# Substitutions in a minibinder against a Verrucomicrobiota protein

The starting design was a 69-residue minibinder that laid its β-sheet across a helix of the target, a peptidase C-terminal archaeal/bacterial domain-containing protein from Verrucomicrobiota. All structures and binding effects described here, however plausible, were computed rather than measured.

Target sequence: MKPSARFLLLTTVLTLCGTNLNSSQIDISLESDPMAARVDARKIAVKFRDRGYRITPVANGDNLTSFTQFDLNLTKGTDCVIMVGIDSAMPDVDLYVKDDVGNMIRADTRTINRACVEFSASYNGDYTVVVKPTASDPVGHFAVLIGVQPSGYQ

Starting design: MSPREFGEELLEFFEENVERFREEGELWVEFRDTEIYPEIEDGVFFFSDDEYVAFIDPDRGRLGVARVD

Co-folded model of the target and the binder:
Amino acid sequence: MKPSARFLLLTTVLTLCGTNLNSSQIDISLESDPMAARVDARKIAVKFRDRGYRITPVANGDNLTSFTQFDLNLTKGTDCVIMVGIDSAMPDVDLYVKDDVGNMIRADTRTINRACVEFSASYNGDYTVVVKPTASDPVGHFAVLIGVQPSGYQ
Amino acid sequence: MSPREFGEELLEFFEENVERFREEGELWVEFRDTEIYPEIEDGVFFFSDDEYVAFIDPDRGRLGVARVD
């Protein structure tokens, strides 16, 4: 009796894939986990990707640091969204965007979980992004994505 | 479909396509009845649609699925 072709194909495919993943790992807890923050940021990004934004990861961090900041170089007229996802250990996160002279352009200081701001670049140059996590025990994590798209012309 | 069912189908899909994802990067692929982008950050694969965000970390042997809502 010959073994079925389906059986041999299934064995070959599983062997050739070489991954050690299995279904028992699907419902992994994400409390106090950098990956949970990275997933949470991507929940925000779903609707912006649908709107034509190109989404890029830019930073990952935790609440052992009172500030995290970085610059974005944008072309005037670029539409930008900044998205901060958090894990369940992070109580809150504030998000600010400043121009090159330090004026506040946008902020998300709501006391709800994740943070998100949208703006259009008013000049060519640097914009400063500031992420201020709330301290906690156990340590909380955050992840930052940006989305960009060119402004349309009229 | 439940998060677990989504993750099981995604894992099978991933195992059949992993070399393609590593070589081609950010490609639209058809999964179930929708297109998804496999996004890669630090060797971790992310997949999302309107209902779920999932990750597969083959180097650490982790998989997770979360609802978007």

Binder residues V44, F46, V53 and F55 formed a nonpolar patch over target M35, R38, V39, R42 and K43. Beside it, binder E39 formed a salt bridge with target R42, and binder E41 with target R38 and R42. The binder's first helix leaned on target L21 and I26. Below, residues belong to the binder unless marked as the target's.

## Round 1

The substitutions were E to R at position 15, Y to H at 37 and D to T at 49. Y37 had rested on target R49, while E15 and D49 made only glancing contacts.

Predicted binding was improved, and all three were kept. R15 hydrogen-bonded to the backbone of target L21, and H37 stayed on target R49. The binder shifted, bringing F55 onto target L30 and L63 onto target Q25, although S48 lost a hydrogen bond. Broader contact may explain the gain, but no single substitution could be credited.

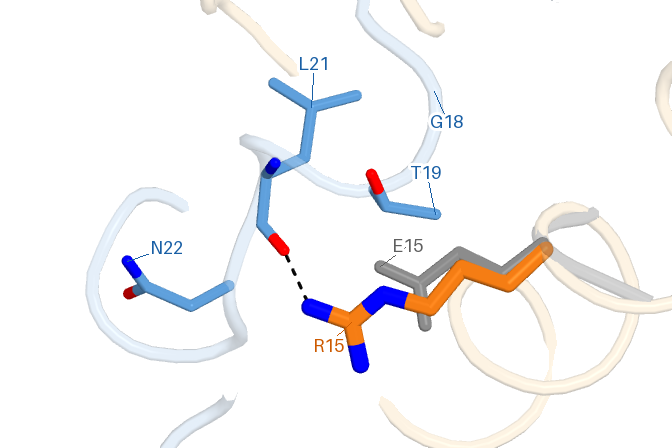
E to R at position 15, with the old side chain gray, the new one orange, and target G18, T19, L21 and N22 blue. These views use one predicted model apiece and draw its polar contacts as dashes; the text goes by what most predictions agree on, which may be fewer bonds.

## Round 2

This round changed E to R at position 26, I to R at 56 and L to K at 63. E26 had paired with target R54, and I56 had grazed target L21. L63 had lain against target Q25 and I26, its backbone hydrogen-bonded to that of target D27.

The calculation disfavored the set. Neither arginine found a stable partner, and K63 lost the leucine's contacts as the binder moved. Loss of the salt bridge and of the hold on the target's loop could both have contributed.

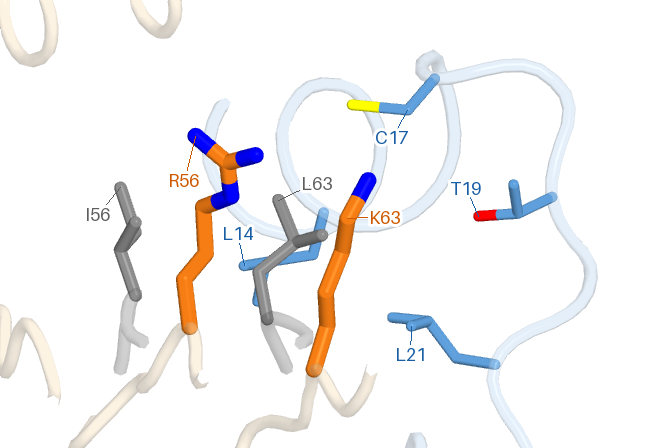
L to K at position 63 and I to R at 56, with target L14, C17, T19 and L21.

## Round 3

The changes were V to E at position 18, E to D at 41 and D to E at 42. Only E41 had been closely engaged, contacting target R38, R42, P57 and N60.

The combination was predicted to be beneficial and became the best design so far. D41 kept both salt bridges but lost the hydrogen bond to target N60, and the other two positions gained nothing. The contacts did not explain the improvement.

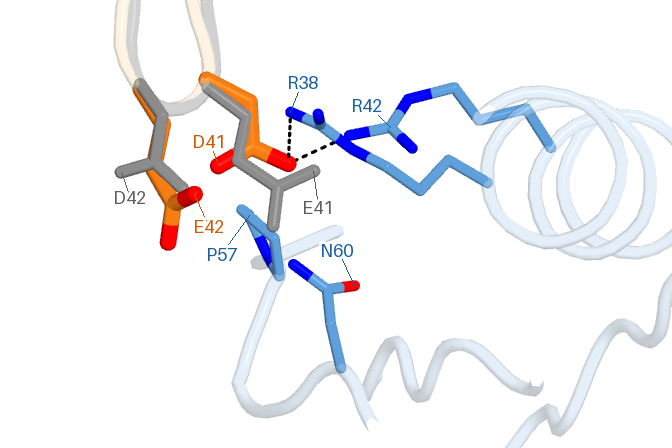
E to D at position 41 and D to E at 42, with target R38, R42, P57 and N60.

## Round 4

The variant carried F to M at position 46, V to W at 53 and V to M at 65. F46 had covered target M35, R38 and R42, and V53 target V39, R42 and K43. V65 had shared a backbone hydrogen bond with target D27.

Predicted binding was greatly reduced, and the binder could not be placed reliably. Tryptophan may have been too bulky against the target helix, and methionine a poor replacement for a flat ring.

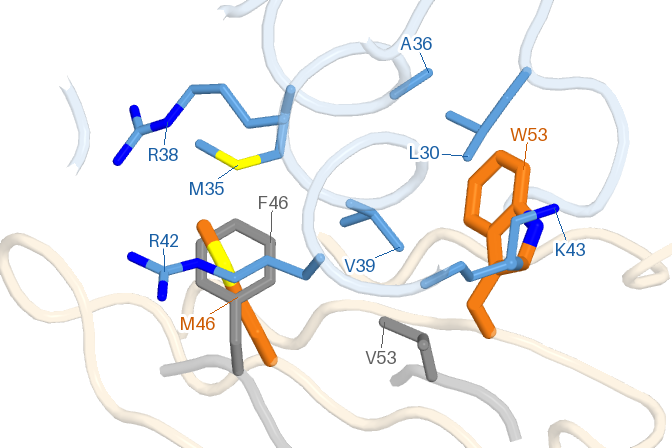
V to W at position 53 and F to M at 46, with target M35, R38, V39, R42 and K43.

## Round 5

Next came E to Y at position 42, F to D at 46 and A to L at 66. F46 had sat in the nonpolar patch, whereas E42 and A66 had only brushed the target.

The set was predicted to be strongly deleterious, and no dependable complex emerged. Despite the nearby target arginines, aspartate probably could not replace the ring's packing, since burying a charge is costly.

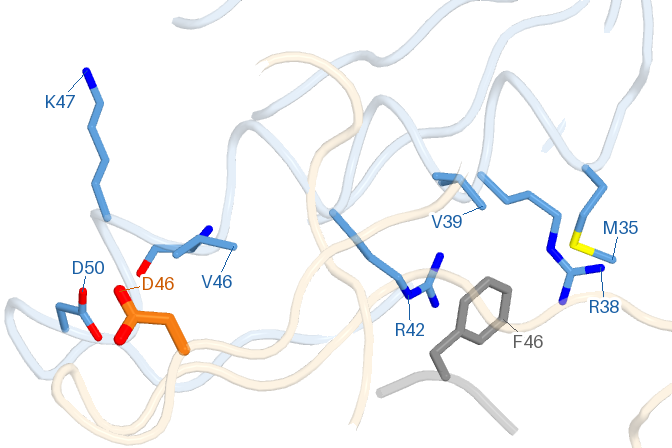
F to D at position 46, overlaid on the earlier pose, with target M35, R38, V39 and R42.

## Round 6

The substitutions were E to L at position 8, V to L at 44 and V to Q at 53. E8 had contacted target S23 and I26, V44 target M35, and V53 target V39, R42 and K43.

The calculation strongly disfavored the variant and left its position uncertain. Valine suits β-strands, and longer side chains, one of them polar, may have spoiled the sheet's close fit.

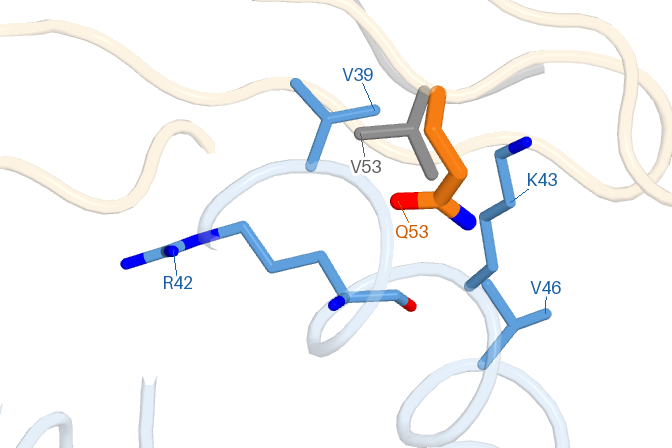
V to Q at position 53, overlaid on the earlier pose, with target V39, R42, K43 and V46.

## Round 7

This round combined E to K at position 26, L to N at 63 and V to F at 65. E26 had lightly touched target R54, and both L63 and V65 had bonded to the backbone of target D27.

Predicted binding was sharply reduced. The backbones of N63 and F65 bonded instead to target S24 and I26, respectively, and the binder's helix lost contacts. The strand appeared to have slipped along the target's loop, suggesting that side chains help align even a backbone pairing.

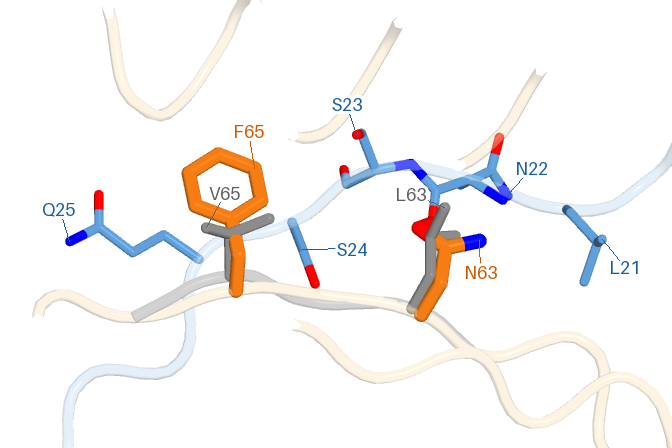
L to N at position 63 and V to F at 65, with target L21 through Q25.

## Round 8

The changes were E to M at position 42, V to I at 44 and L to D at 63. E42 had been peripheral, V44 had met target M35, and L63 had held target Q25 through D27.

They were predicted to be deleterious. I44 still reached target M35, but D63 lost the packing and backbone bond, and the binder shifted. A carboxylate probably fitted poorly beside nonpolar target I26 and acidic target D27.

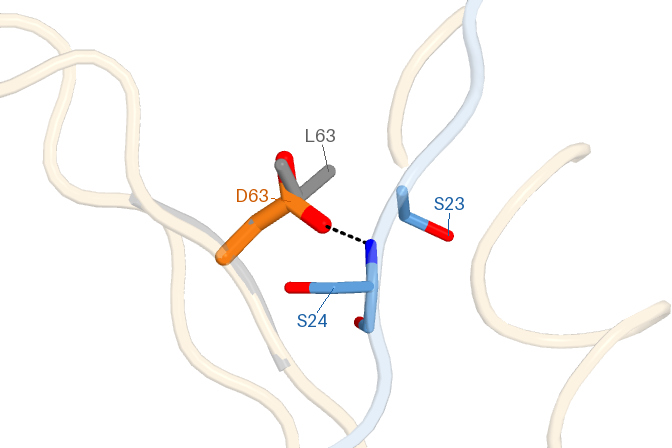
L to D at position 63, with target S23 and S24.

## Round 9

The variant carried G to K at position 7, R to Y at 15 and R to K at 67. G7 had skimmed target I26, while R15 had hydrogen-bonded to target L21 and the R67 backbone to target K43.

The calculation disfavored it. Both hydrogen bonds disappeared, and K7 found no lasting partner. The binder's helix also lost packing on target N22, I26 and I28, which plausibly added to the cost.

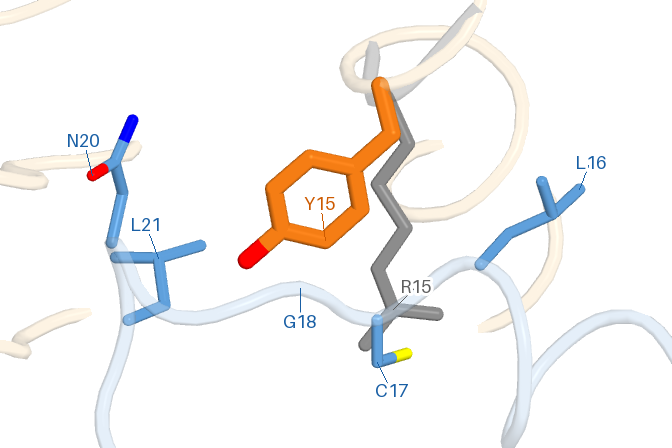
R to Y at position 15, with target L16, C17, G18, N20 and L21.

## Round 10

The substitutions were F to E at position 14 and F to K at 55. F14 had grazed target L21, whereas F55 had nestled among target L30, M35 and V39.

Predicted binding was greatly reduced, with no reliable placement of the binder. Lysine likely suited this hydrophobic cluster poorly, and losing F14 may also have disturbed the binder's own fold.

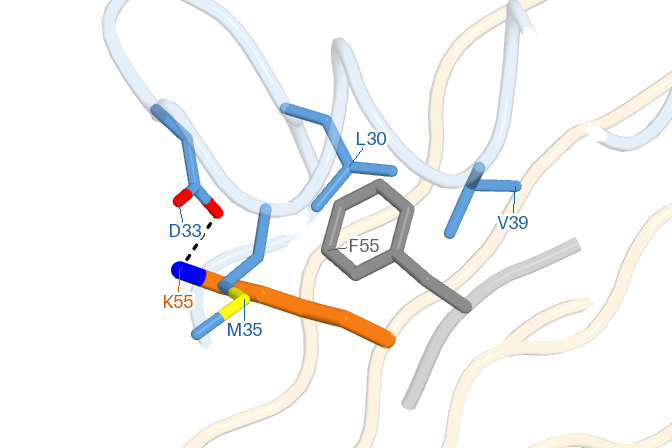
F to K at position 55, with target L30, D33, M35 and V39.

## Round 11

This round changed E to Q at position 42 and R to T at 62. E42 had brushed target R38 and N60, and R62 had formed a salt bridge with target D33.

The pair was predicted to be deleterious. Q42 behaved like the glutamate, but T62 lost the bridge and the binder moved. Removing a positive charge opposite an acidic residue seemed the likelier cause.

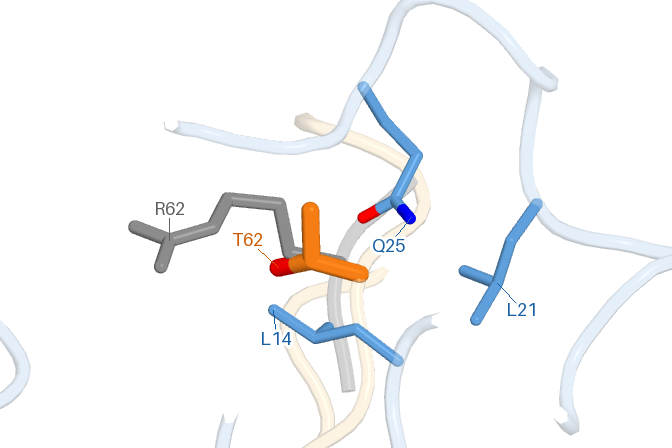
R to T at position 62, with target L14, L21 and Q25.

## Round 12

The changes were E to Q at position 39, F to Y at 55 and R to A at 67. E39 had bridged target R42 and R49, F55 had covered the hydrophobic cluster, and the R67 backbone had bonded to target K43.

Predicted binding was reduced. Y55 preserved the ring's contacts, but Q39 traded two salt bridges for hydrogen bonds and A67 lost the backbone bond. These polar losses were the more probable explanation.

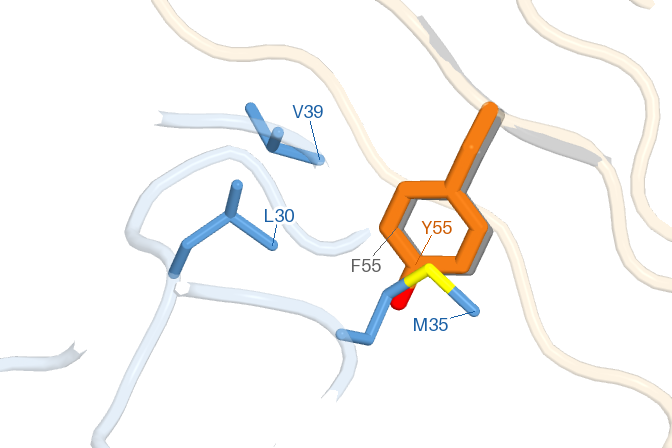
F to Y at position 55, with target L30, M35 and V39.

## Round 13

Two loop residues changed, R to L at position 32 and E to D at 42. R32 had made no persistent contact, and E42 only slight ones.

The pair was predicted to be neutral and was not kept. L32 stayed clear of the target and D42 merely grazed target R38, consistent with both positions contributing little.

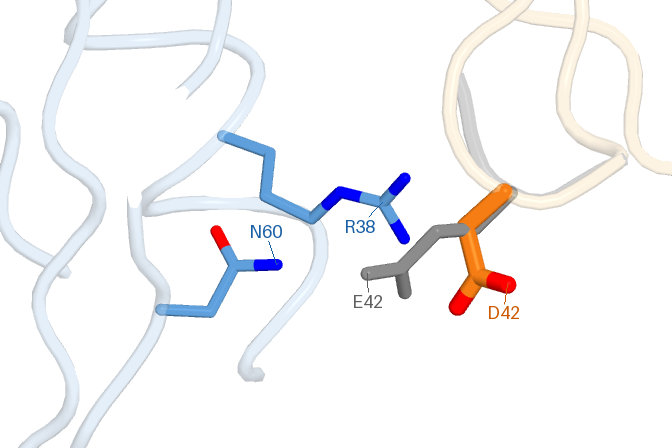
E to D at position 42, with target R38 and N60.

## Round 14

The variant carried L to E at position 11, T to S at 49 and L to V at 63. L11 had rested on target L21 and N22, T49 had skimmed target V46, and L63 had held target Q25 through D27.

The calculation strongly disfavored it. Neither E11 nor V63 stayed in contact, and R15 lost its hydrogen bond as the binder shifted. The two leucines probably helped secure the target's loop, though their effects were not separated.

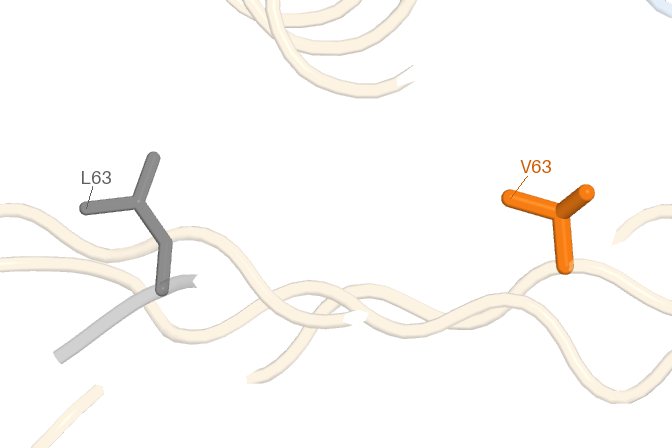
L to V at position 63, with no target residue near enough to draw.

## Round 15

The substitutions were W to R at position 28, T to Q at 49 and R to K at 62. W28 had lain against target R49, T49 had been marginal, and R62 had paired with target D33.

Predicted binding was reduced. R28 and K62 made no stable contacts, and E39 lost its bridge to target R49. R28 may have repelled that arginine, while lysine apparently lacked the reach or geometry of R62.

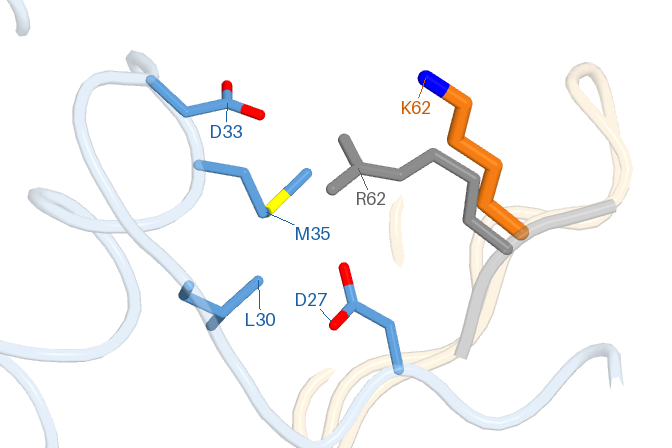
R to K at position 62, with target D27, L30, D33 and M35.

## Round 16

This round changed P to E at position 3 and P to V at 38. P3 had touched target I28, and P38 had no regular target partner.

The calculation favored the pair, and both entered the best design so far. E3 still lay on target I28 and V38 remained out of contact, so the contacts offered no explanation. Replacing proline restores a backbone NH, which may have steadied the helix or the strand.

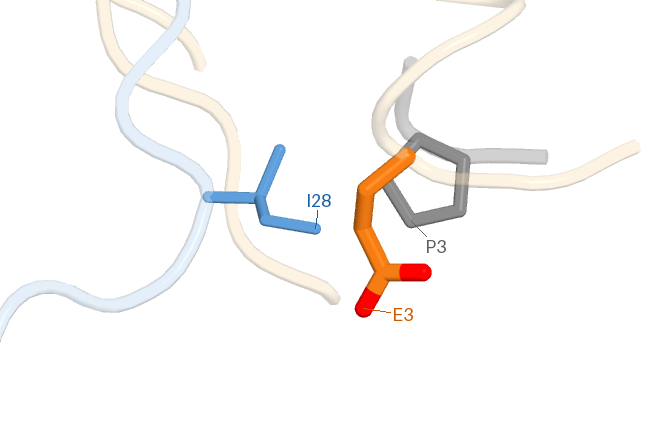
P to E at position 3, with target I28.

## Round 17

The changes were E to N at position 39, F to A at 55 and V to L at 65. E39 had bridged target R42 and R49, F55 had covered target L30, M35 and V39, and V65 had paired with target D27.

They were predicted to be strongly deleterious. N39 lost both bridges, A55 reached only target M35, and L65 met target L14 in a shifted complex. Weakening three parts of the interface together probably accounted for the size of the effect.

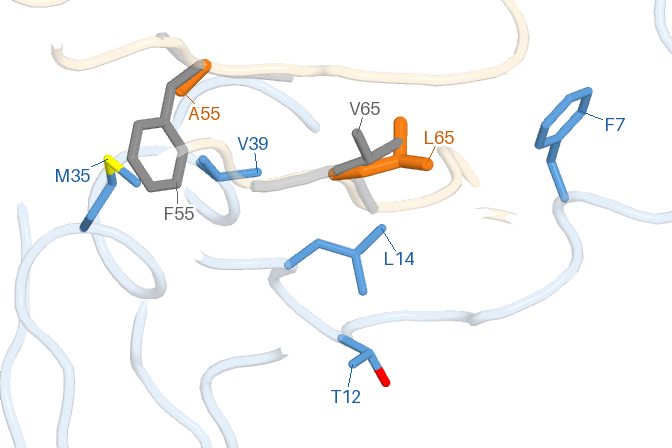
F to A at position 55 and V to L at 65, with target F7, T12, L14, M35 and V39.

## Round 18

The variant carried D to E at position 41 and F to Y at 55. D41 had bridged target R38 and R42, and F55 had occupied the hydrophobic cluster.

Predicted binding was essentially unchanged, and neither was kept. E41 retained both bridges and added a hydrogen bond to target N60. Y55 held target M35 and V39 but not target L30, and some contacts of the binder's helix lapsed. Preserving the charge and the ring appeared sufficient, although opposing effects could have cancelled.

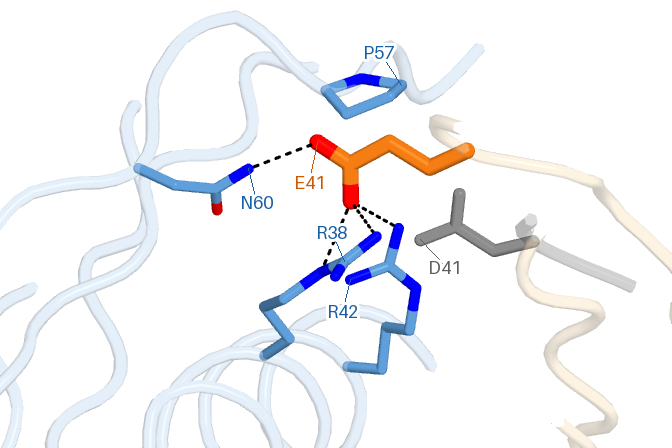
D to E at position 41, with target R38, R42, P57 and N60.

## Round 19

The substitutions were E to K at position 26, V to I at 44 and F to L at 46. E26 had grazed target R54, V44 had met target M35, and F46 had spanned target M35, R38 and R42.

The calculation disfavored the set. K26 bonded to the backbone of target I55 and I44 kept the valine's contact, but L46 reached only target R42. Leucine probably covered too little of the target helix.

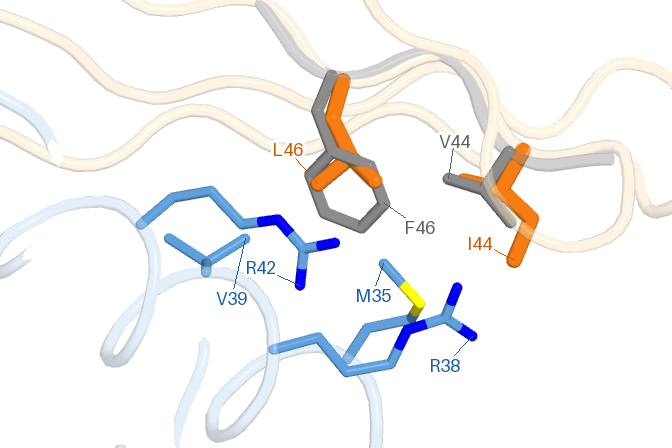
F to L at position 46 and V to I at 44, with target M35, R38, V39 and R42.

## The final design and the target's preferences

The best design overall came from round 16. It combined the substitutions of rounds 1, 3 and 16, and its predicted binding was greatly improved over the start, with a confidently modelled interface.

Final design: MSEREFGEELLEFFRENEERFREEGELWVEFRDTEIHVEIDEGVFFFSTDEYVAFIDPDRGRLGVARVD

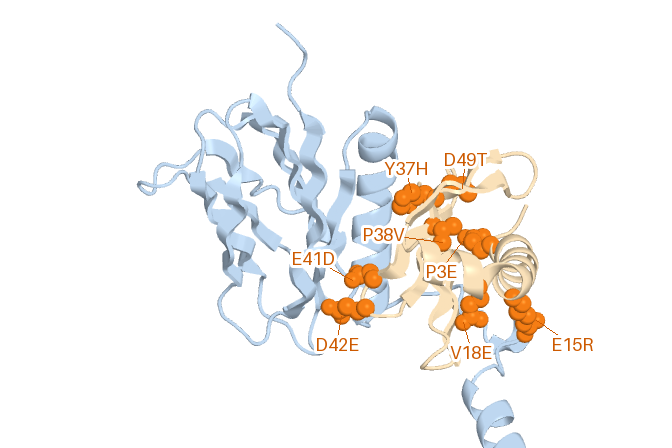
The final complex, with the target pale blue, the binder pale orange and side chains that differ from the start as orange spheres.

Because substitutions always came in groups, preferences at single positions remained inferences. The predictions favored a nonpolar sheet face against target M35 and V39, with phenylalanine at 46, an aromatic ring at 55 and compact valines at 44 and 53. Around it they favored complementary charges: glutamate at 39 and either acid at 41 for the target arginines, and arginine at 62 for target D27 and D33. Along the target's loop, they favored leucines at 11 and 63, arginine at 15 and valine at 65, with the backbones of 63 and 65 paired to target D27. W28 against target R49 and R67 against target K43 completed the preferred surface.

The calculation disfavored variants that put charge into the nonpolar patch, shrank its rings, enlarged V53, replaced L63 or removed the salt bridges at 39 and 62.